# Mutations at the interface of a minibinder with a Rhizoctonia solani lectin domain protein

Target, a ricin B lectin domain-containing protein from Rhizoctonia solani: MPSSQGRILHSTNIIDISSLLELNMPIIPGKYRIKNAMAWTTFDEATDGTHIIHGWQQTNQPNQHWLVKRVGDAYQLKNLASGLYACVDGAYNSSKLHGSNKPCTWCLMQEPDGSVYITFTGTNFVVDLDMGNVANGTTIHLWEKSGATQQRWYFEQLY

Starting minibinder, 69 residues: VKYTKAAREFLRDLERLGRSFAAKRVALSDDPSFGGSAGSLAAQREAQQALLKDYPRQVRELKEKLRAQ

The predicted pose of the binder on its target:
Amino acid sequence: MPSSQGRILHSTNIIDISSLLELNMPIIPGKYRIKNAMAWTTFDEATDGTHIIHGWQQTNQPNQHWLVKRVGDAYQLKNLASGLYACVDGAYNSSKLHGSNKPCTWCLMQEPDGSVYITFTGTNFVVDLDMGNVANGTTIHLWEKSGATQQRWYFEQLY
Amino acid sequence: VKYTKAAREFLRDLERLGRSFAAKRVALSDDPSFGGSAGSLAAQREAQQALLKDYPRQVRELKEKLRAQ
């Protein structure tokens, strides 16, 4: 229990004001298009049978739409075209994202500007668009969190 | 856990602000003036960056309002 020292107003003894001021906005579960903050291209699962997840210009096709599902304090990202989950084979730099029948869990950490780090749960590796390149087919992989703009994503809710 | 009135108002206002900005970002992504879905990425990015400057400011204002109570 926090002490009543200095920062705690009498009227706030039920909830610590400091905790409220540090609150992160959760991502509401639902259907999303996911846009890279640097390239403004989408989180796209290839439809050629490889299921590679890469950067691709917005097409509004279901392979660019993701069901964001809450699992405990983390999330799963399910592709609406394939029914596969966004996943990686391991936590290391350049580990490539792909669709998988076995889901991974992701921590979605929202920044003050509304962008999101997509963090592999329990690690310091985040989803990164290689060099922030705008080209279709640009690699999406894990990379150690650096704060680079290509590591941040906007979740655009679709109805 | 029981929230004070001030805390409930803060959480409500923060949620409403977040939804408003998310809707604005989607509207910019779908704005036909950028030449459809494959329109100018530079022009769309500039419009989105203007939006980005305003959101953290409004979040800060909500936090300051809560602190004053």

The starting binder laid two helices across a site comprising the target's helical Leu20 and Leu21, its aromatic Trp40 and Tyr154, and a polar group of Arg33, Lys35, Gln58 and Glu156. All structures and outcomes here were computed rather than measured. Each mutant was compared with the parent sequence, meaning the best design at that point.

## The Trp40 face and its surroundings

Binding was examined for phenylalanine 10 to valine together with serine 37, leucine 41 and arginine 45 each to lysine, and the prediction was a large loss. In the parent, Phe10 lay against target Leu20, Leu41 covered target Trp40 and Val134, and Arg45 hydrogen-bonded to the target's Met38 backbone. The mutant could not be placed reliably. A charge at position 41 may have suited that nonpolar surface poorly.

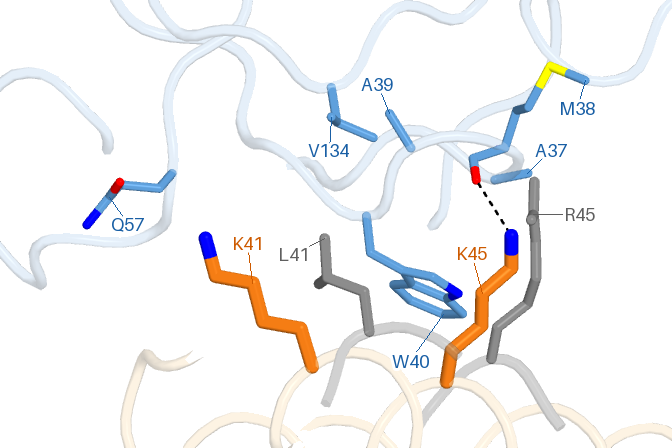
Arginine 45 to lysine and leucine 41 to lysine near target Met38, Trp40 and Val134, with old side chains gray, new ones orange and target residues blue. These views use one predicted model apiece and draw its polar contacts as dashes; the text goes by what most predictions agree on, which may be fewer bonds.

Tyrosine 3 to leucine with glutamate 15 to alanine produced essentially unaltered predicted binding. Position 3 lost its contact with target Ile15, which therefore seemed dispensable, while position 15 still only grazed target Met25. Neither mutation was kept.

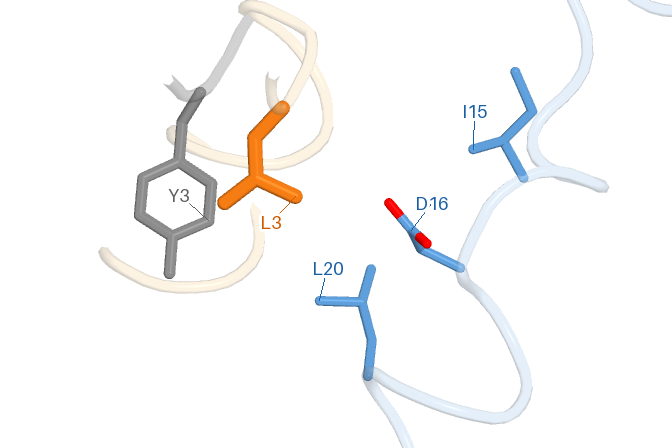
Tyrosine 3 to leucine near target Ile15, Asp16 and Leu20.

The model indicated that glutamine 44 to serine with arginine 45 to lysine greatly weakened the interface. Binder Gln44 had rested on target Trp40 and hydrogen-bonded to it, beside the bond from Arg45 to target Met38. Shorter replacements may have failed to reach these partners, although no dependable structure emerged to show it.

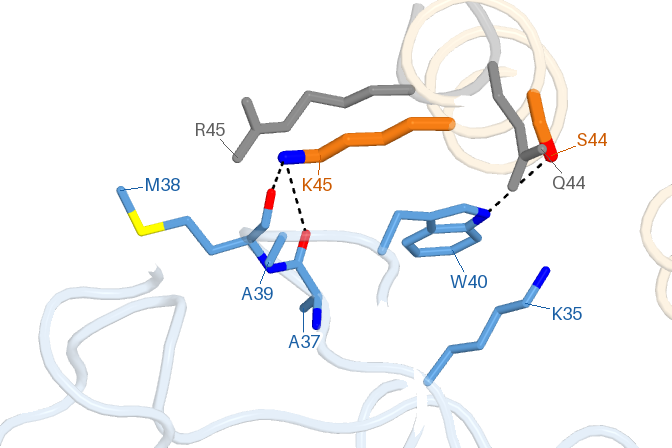
Glutamine 44 to serine and arginine 45 to lysine near target Met38 and Trp40.

For predicted binding, combining phenylalanine 10 to alanine, leucine 14 to isoleucine, arginine 25 to glutamate and serine 29 to phenylalanine was very harmful. Binder Arg25 had contacted target Tyr154, and Ser29 had hydrogen-bonded to target Lys35 and Glu156. The mutant's position was uncertain. Losing the serine hydroxyl, adding an acid near target Glu156 or uncovering target Leu20 could each have contributed.

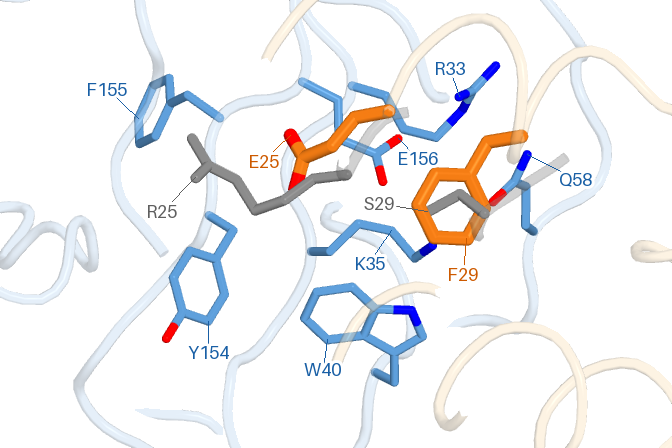
Serine 29 to phenylalanine and arginine 25 to glutamate near target Lys35, Tyr154 and Glu156.

The next mutant carried valine 26 to threonine and leucine 41 to methionine. The pair hurt predicted binding and left the binder's placement unresolved. Binder Val26 had lain against target Glu156, and Leu41 against target Trp40 and Val134. Both changes roughly preserved size, suggesting that shape or polarity mattered in at least one place.

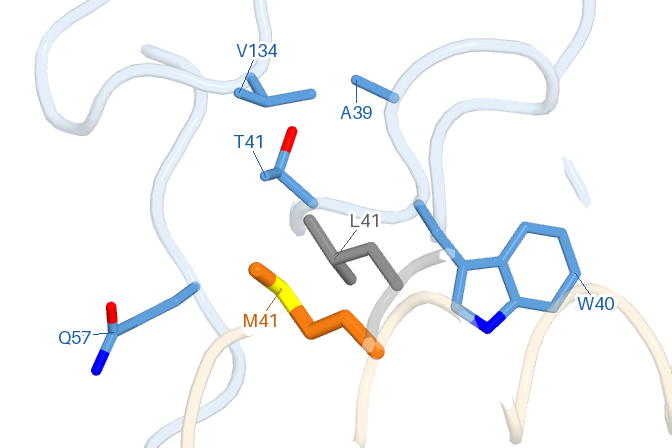
Leucine 41 to methionine near target Trp40 and Val134.

When phenylalanine 10 to leucine was examined with arginine 25 to tyrosine, the result was a predicted loss relative to the parent sequence. The original residues had touched target Leu20 and Tyr154, respectively. Without a trustworthy mutant complex, the cause remained open.

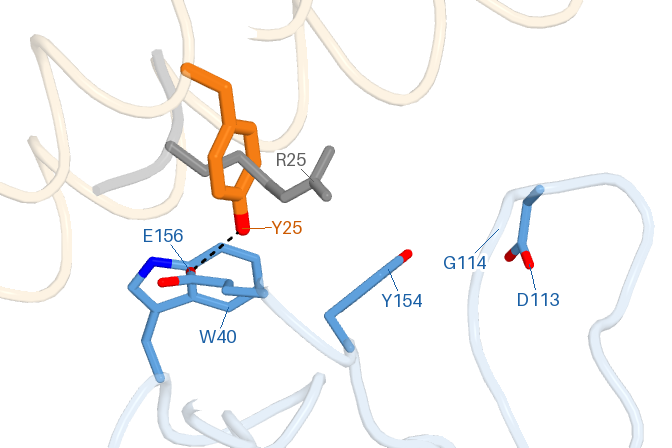
Arginine 25 to tyrosine near target Tyr154 and Glu156.

Serine 29 to tyrosine with glutamine 48 to tyrosine produced much weaker predicted binding and no settled arrangement. Binder Gln48 had leaned on target Trp40. As with phenylalanine, a ring at position 29 may have been too large for the space where serine bonded to target Lys35 and Glu156. The starting design remained the parent.

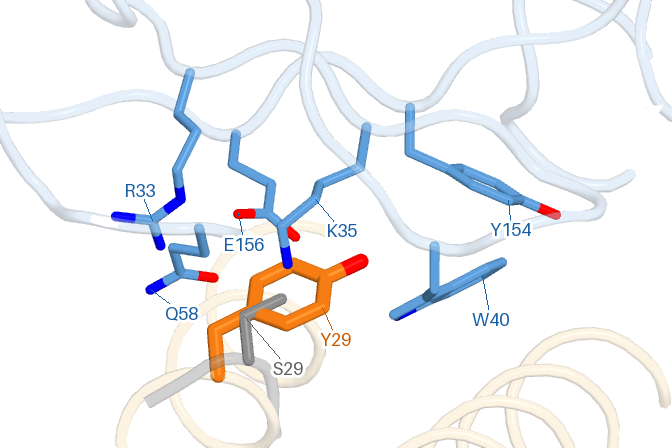
Serine 29 to tyrosine, laid onto the earlier design's pose, near target Lys35 and Glu156.

## The Asp113 loop and neighbouring strands

According to the model, alanine 7 to glutamine, glycine 35 to glutamine and tyrosine 55 to phenylalanine together strengthened the interface. Binder Gln7 made fuller contact with target Leu20, Gln35 brushed target Gln58 and Asn60, and Phe55 reached target Pro112 as well as Asp113. The binder shifted, and its Phe10 gained target Leu21 while Lys63 lost a hydrogen bond there. Added packing plausibly outweighed the losses, and all three mutations were carried forward.

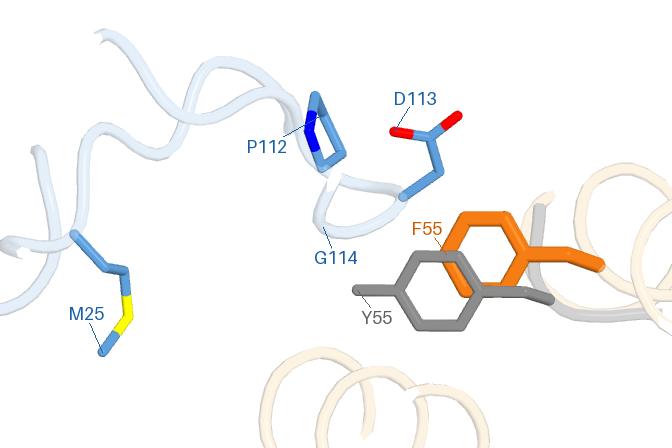
Tyrosine 55 to phenylalanine near target Pro112 and Asp113.

For modelled binding, the set of phenylalanine 21 to tyrosine, serine 37 to threonine, leucine 52 to isoleucine and proline 56 to leucine was beneficial. Binder Leu56 reached target Asp113, which proline no longer contacted steadily, and Ile52 stayed on target Tyr154. Positions 21 and 37 remained outside the interface. Another shift brought binder Tyr3 and Gln7 onto target Ile17. Removing a proline may also have regularized the second helix, although this was not tested alone. All four joined the parent sequence.

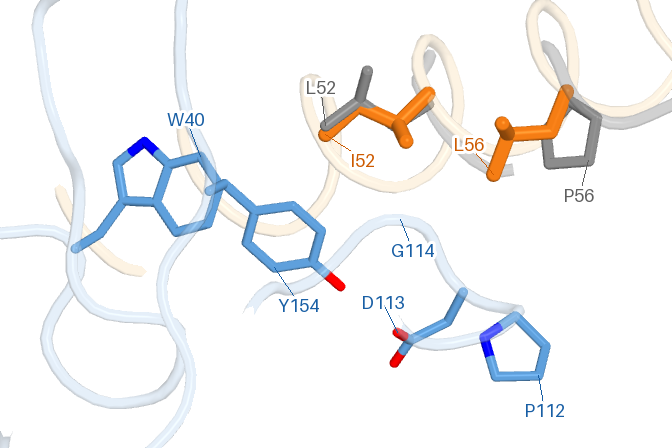
Leucine 52 to isoleucine and proline 56 to leucine near target Asp113 and Tyr154, with the old binder laid onto the new pose.

Serine 40 to glycine and lysine 53 to alanine came next. They hurt predicted binding and were discarded. Neither position engaged the target before or after, so contacts did not explain the result. Glycine may have loosened the second helix.

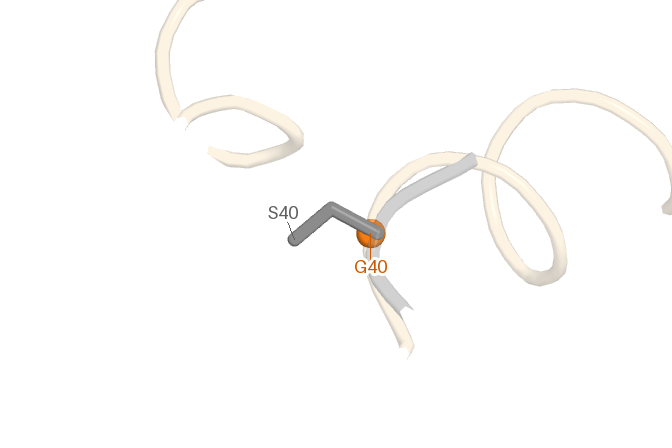
Serine 40 to glycine, with no target residue close enough to be drawn.

Binding was assessed for alanine 22 to glutamine with leucine 66 to tyrosine, and the computed result was a large loss. Binder Gln22 formed backbone hydrogen bonds to target Phe155 and Gln157, where alanine had only skimmed the latter. However, position 66 left target Leu21, and the binder moved, detaching its Tyr3 from target Ile15 and Ile17. The new bonds apparently did not compensate, and the parent was retained.

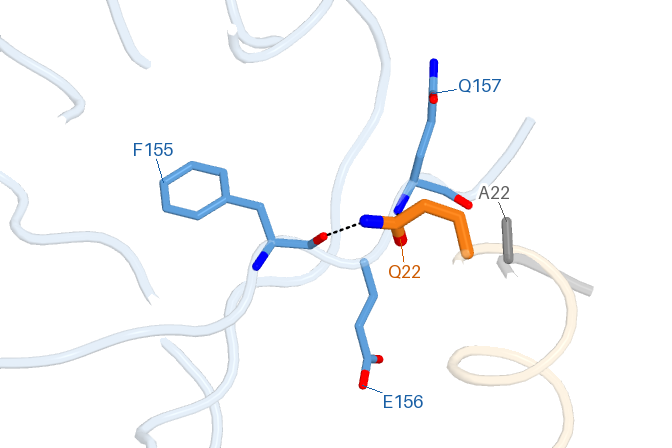
Alanine 22 to glutamine near target Phe155, Glu156 and Gln157.

## The target's N-terminal helices and the wider interface

Leucine 14 to alanine with arginine 67 to glutamate gave weaker predicted binding and was not kept. Binder Arg67 had lain against target Leu21 and hydrogen-bonded to its backbone, whereas glutamate, which cannot donate such a bond when charged, made no lasting contact. Position 14 had no steady partner in either form, though an indirect effect remained possible.

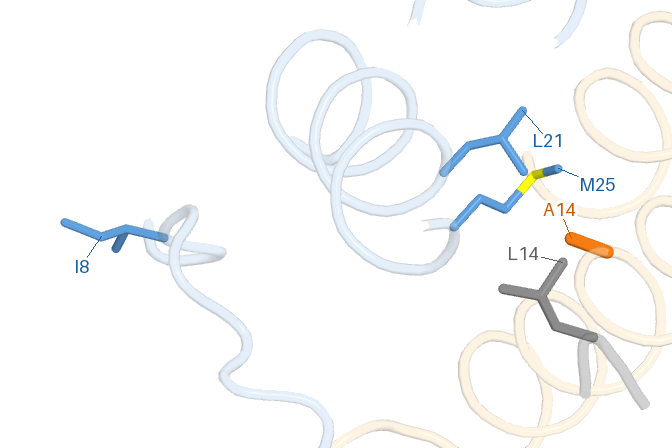
Leucine 14 to alanine near target Ile8, Leu21 and Met25.

In the model, glutamate 15 to lysine with leucine 66 to phenylalanine left the interface about as strong as before. Position 15 exchanged target Gly6, Ile8 and a backbone bond to Arg7 for contact with Leu9. Binder Phe66 kept target Leu21 and added Ile17. Gains and losses may have cancelled, and the parent stood.

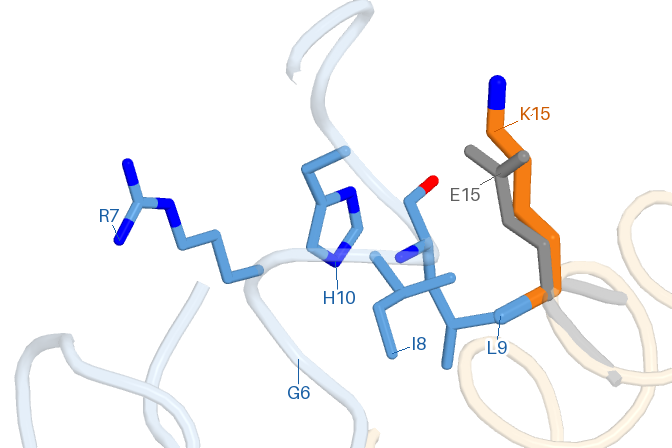
Glutamate 15 to lysine near target Gly6, Arg7, Ile8 and Leu9.

For predicted binding, valine 1 to phenylalanine with valine 59 to tryptophan was inconsequential. The valines had made little or no contact, whereas Phe1 met target Ile14, and Trp59 met target Leu20 and Pro26 and bonded to the Leu23 backbone. Elsewhere, binder Ser29 lost hydrogen bonds and Asp30 lost its salt bridge to target Arg33, perhaps offsetting the gain. The pair was not adopted.

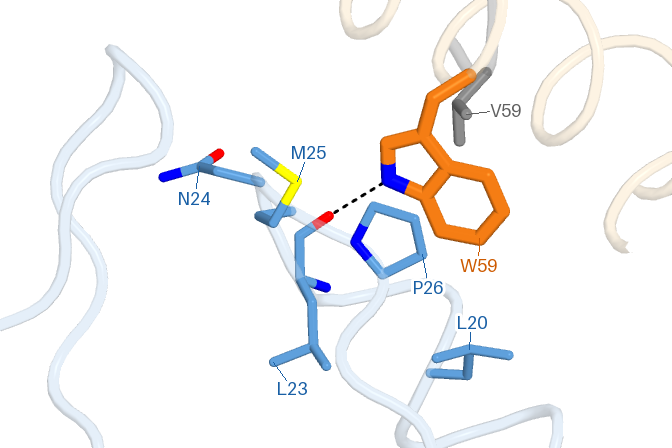
Valine 59 to tryptophan near target Leu20, Leu23 and Pro26.

Another mutant combined leucine 14 to phenylalanine and glycine 18 to phenylalanine. These helped predicted binding, and both were kept. Neither position had engaged the target steadily, but Phe14 now lay against target Leu20 and Met25, and Phe18 against target Ile8, Ile28 and Gln157. Binder Phe10 also gained target Ile17 and Leu21. The rings probably filled largely nonpolar space beyond the reach of smaller residues.

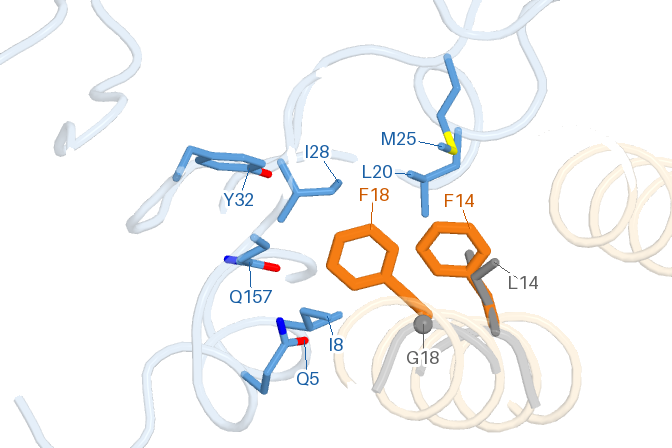
Leucine 14 to phenylalanine and glycine 18 to phenylalanine near target Ile8, Leu20, Met25 and Ile28.

Examination of glutamate 15 to alanine with leucine 66 to tyrosine gave predicted parity with the parent sequence, which was retained. Contacts with target Leu9 and Leu21 disappeared, while a shift moved binder Tyr3 and Gln7 from target Ile17 to Leu20. Tyrosine at position 66 thus seemed tolerable here, cautioning against blaming it alone for the earlier loss.

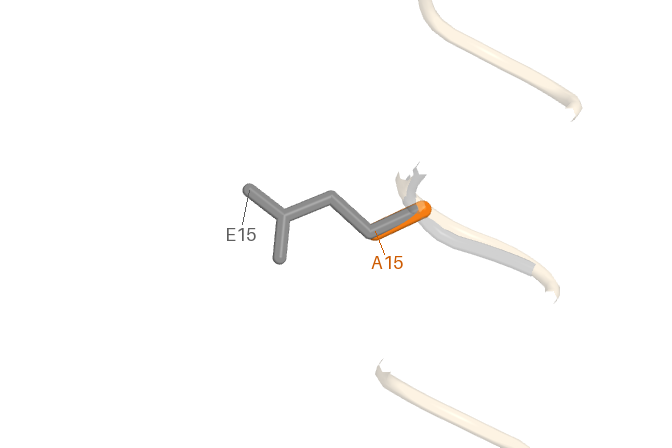
Glutamate 15 to alanine, with the old binder laid onto the new pose and no target residue close enough to be drawn.

Valine 26 to histidine, leucine 41 to tryptophan, glutamine 44 to methionine and leucine 56 to glutamine produced far weaker predicted binding. In the parent, Val26 touched target Glu156 and Leu158, Leu41 and Gln44 shared target Trp40, and Leu56 met target Asp113. No reliable complex was obtained, so crowding by the larger rings was only a possible explanation. The mutations were dropped.

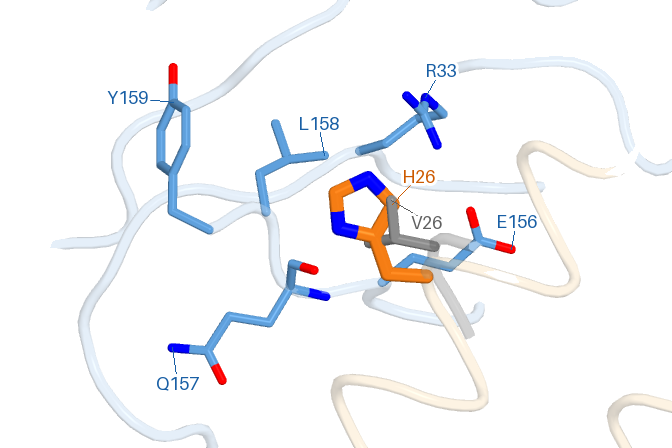
Valine 26 to histidine near target Glu156 and Leu158.

## The whole interface

The best design carried nine mutations and was predicted to bind far better than the start: VKYTKAQREFLRDFERLFRSYAAKRVALSDDPSFQGTAGSLAAQREAQQALIKDFLRQVRELKEKLRAQ

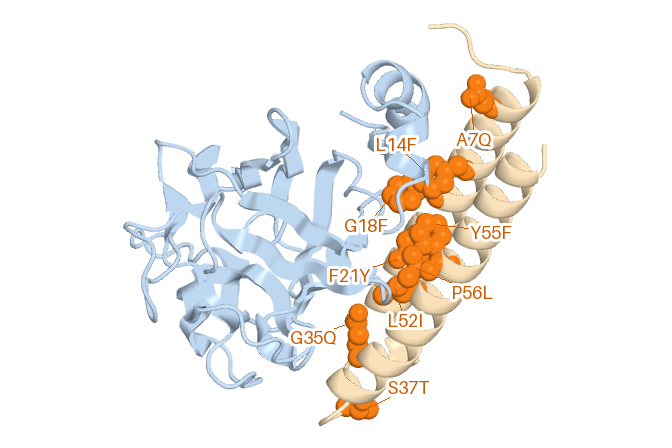
The final complex, with the target pale blue, the binder pale orange and side chains that differ from the start as orange spheres.

The predictions favored broad nonpolar coverage of the target's N-terminal region, with phenylalanines at binder positions 10, 14 and 18. Hydrophobic binder residues at 52, 55 and 56 met target Tyr154, Met25 and Asp113, and long hydrogen-bond donors at 63 and 67 reached the backbone around target Leu21. Binder Leu41, Gln44, Arg45 and Gln48 surrounded target Trp40. At the polar patch, binder Arg25, compact Val26 and small Ser29 engaged target Glu156, while acidic Asp30 paired with target Arg33.

Because mutations came in groups, individual preferences remained inferences. The predictions disfavored combinations that put rings at 29, replaced 25 or 26, disturbed the residues around target Trp40, introduced glycine into the second helix or reversed the charge at 67. They favored adding nonpolar packing while preserving the contacts at target Trp40 and the polar patch.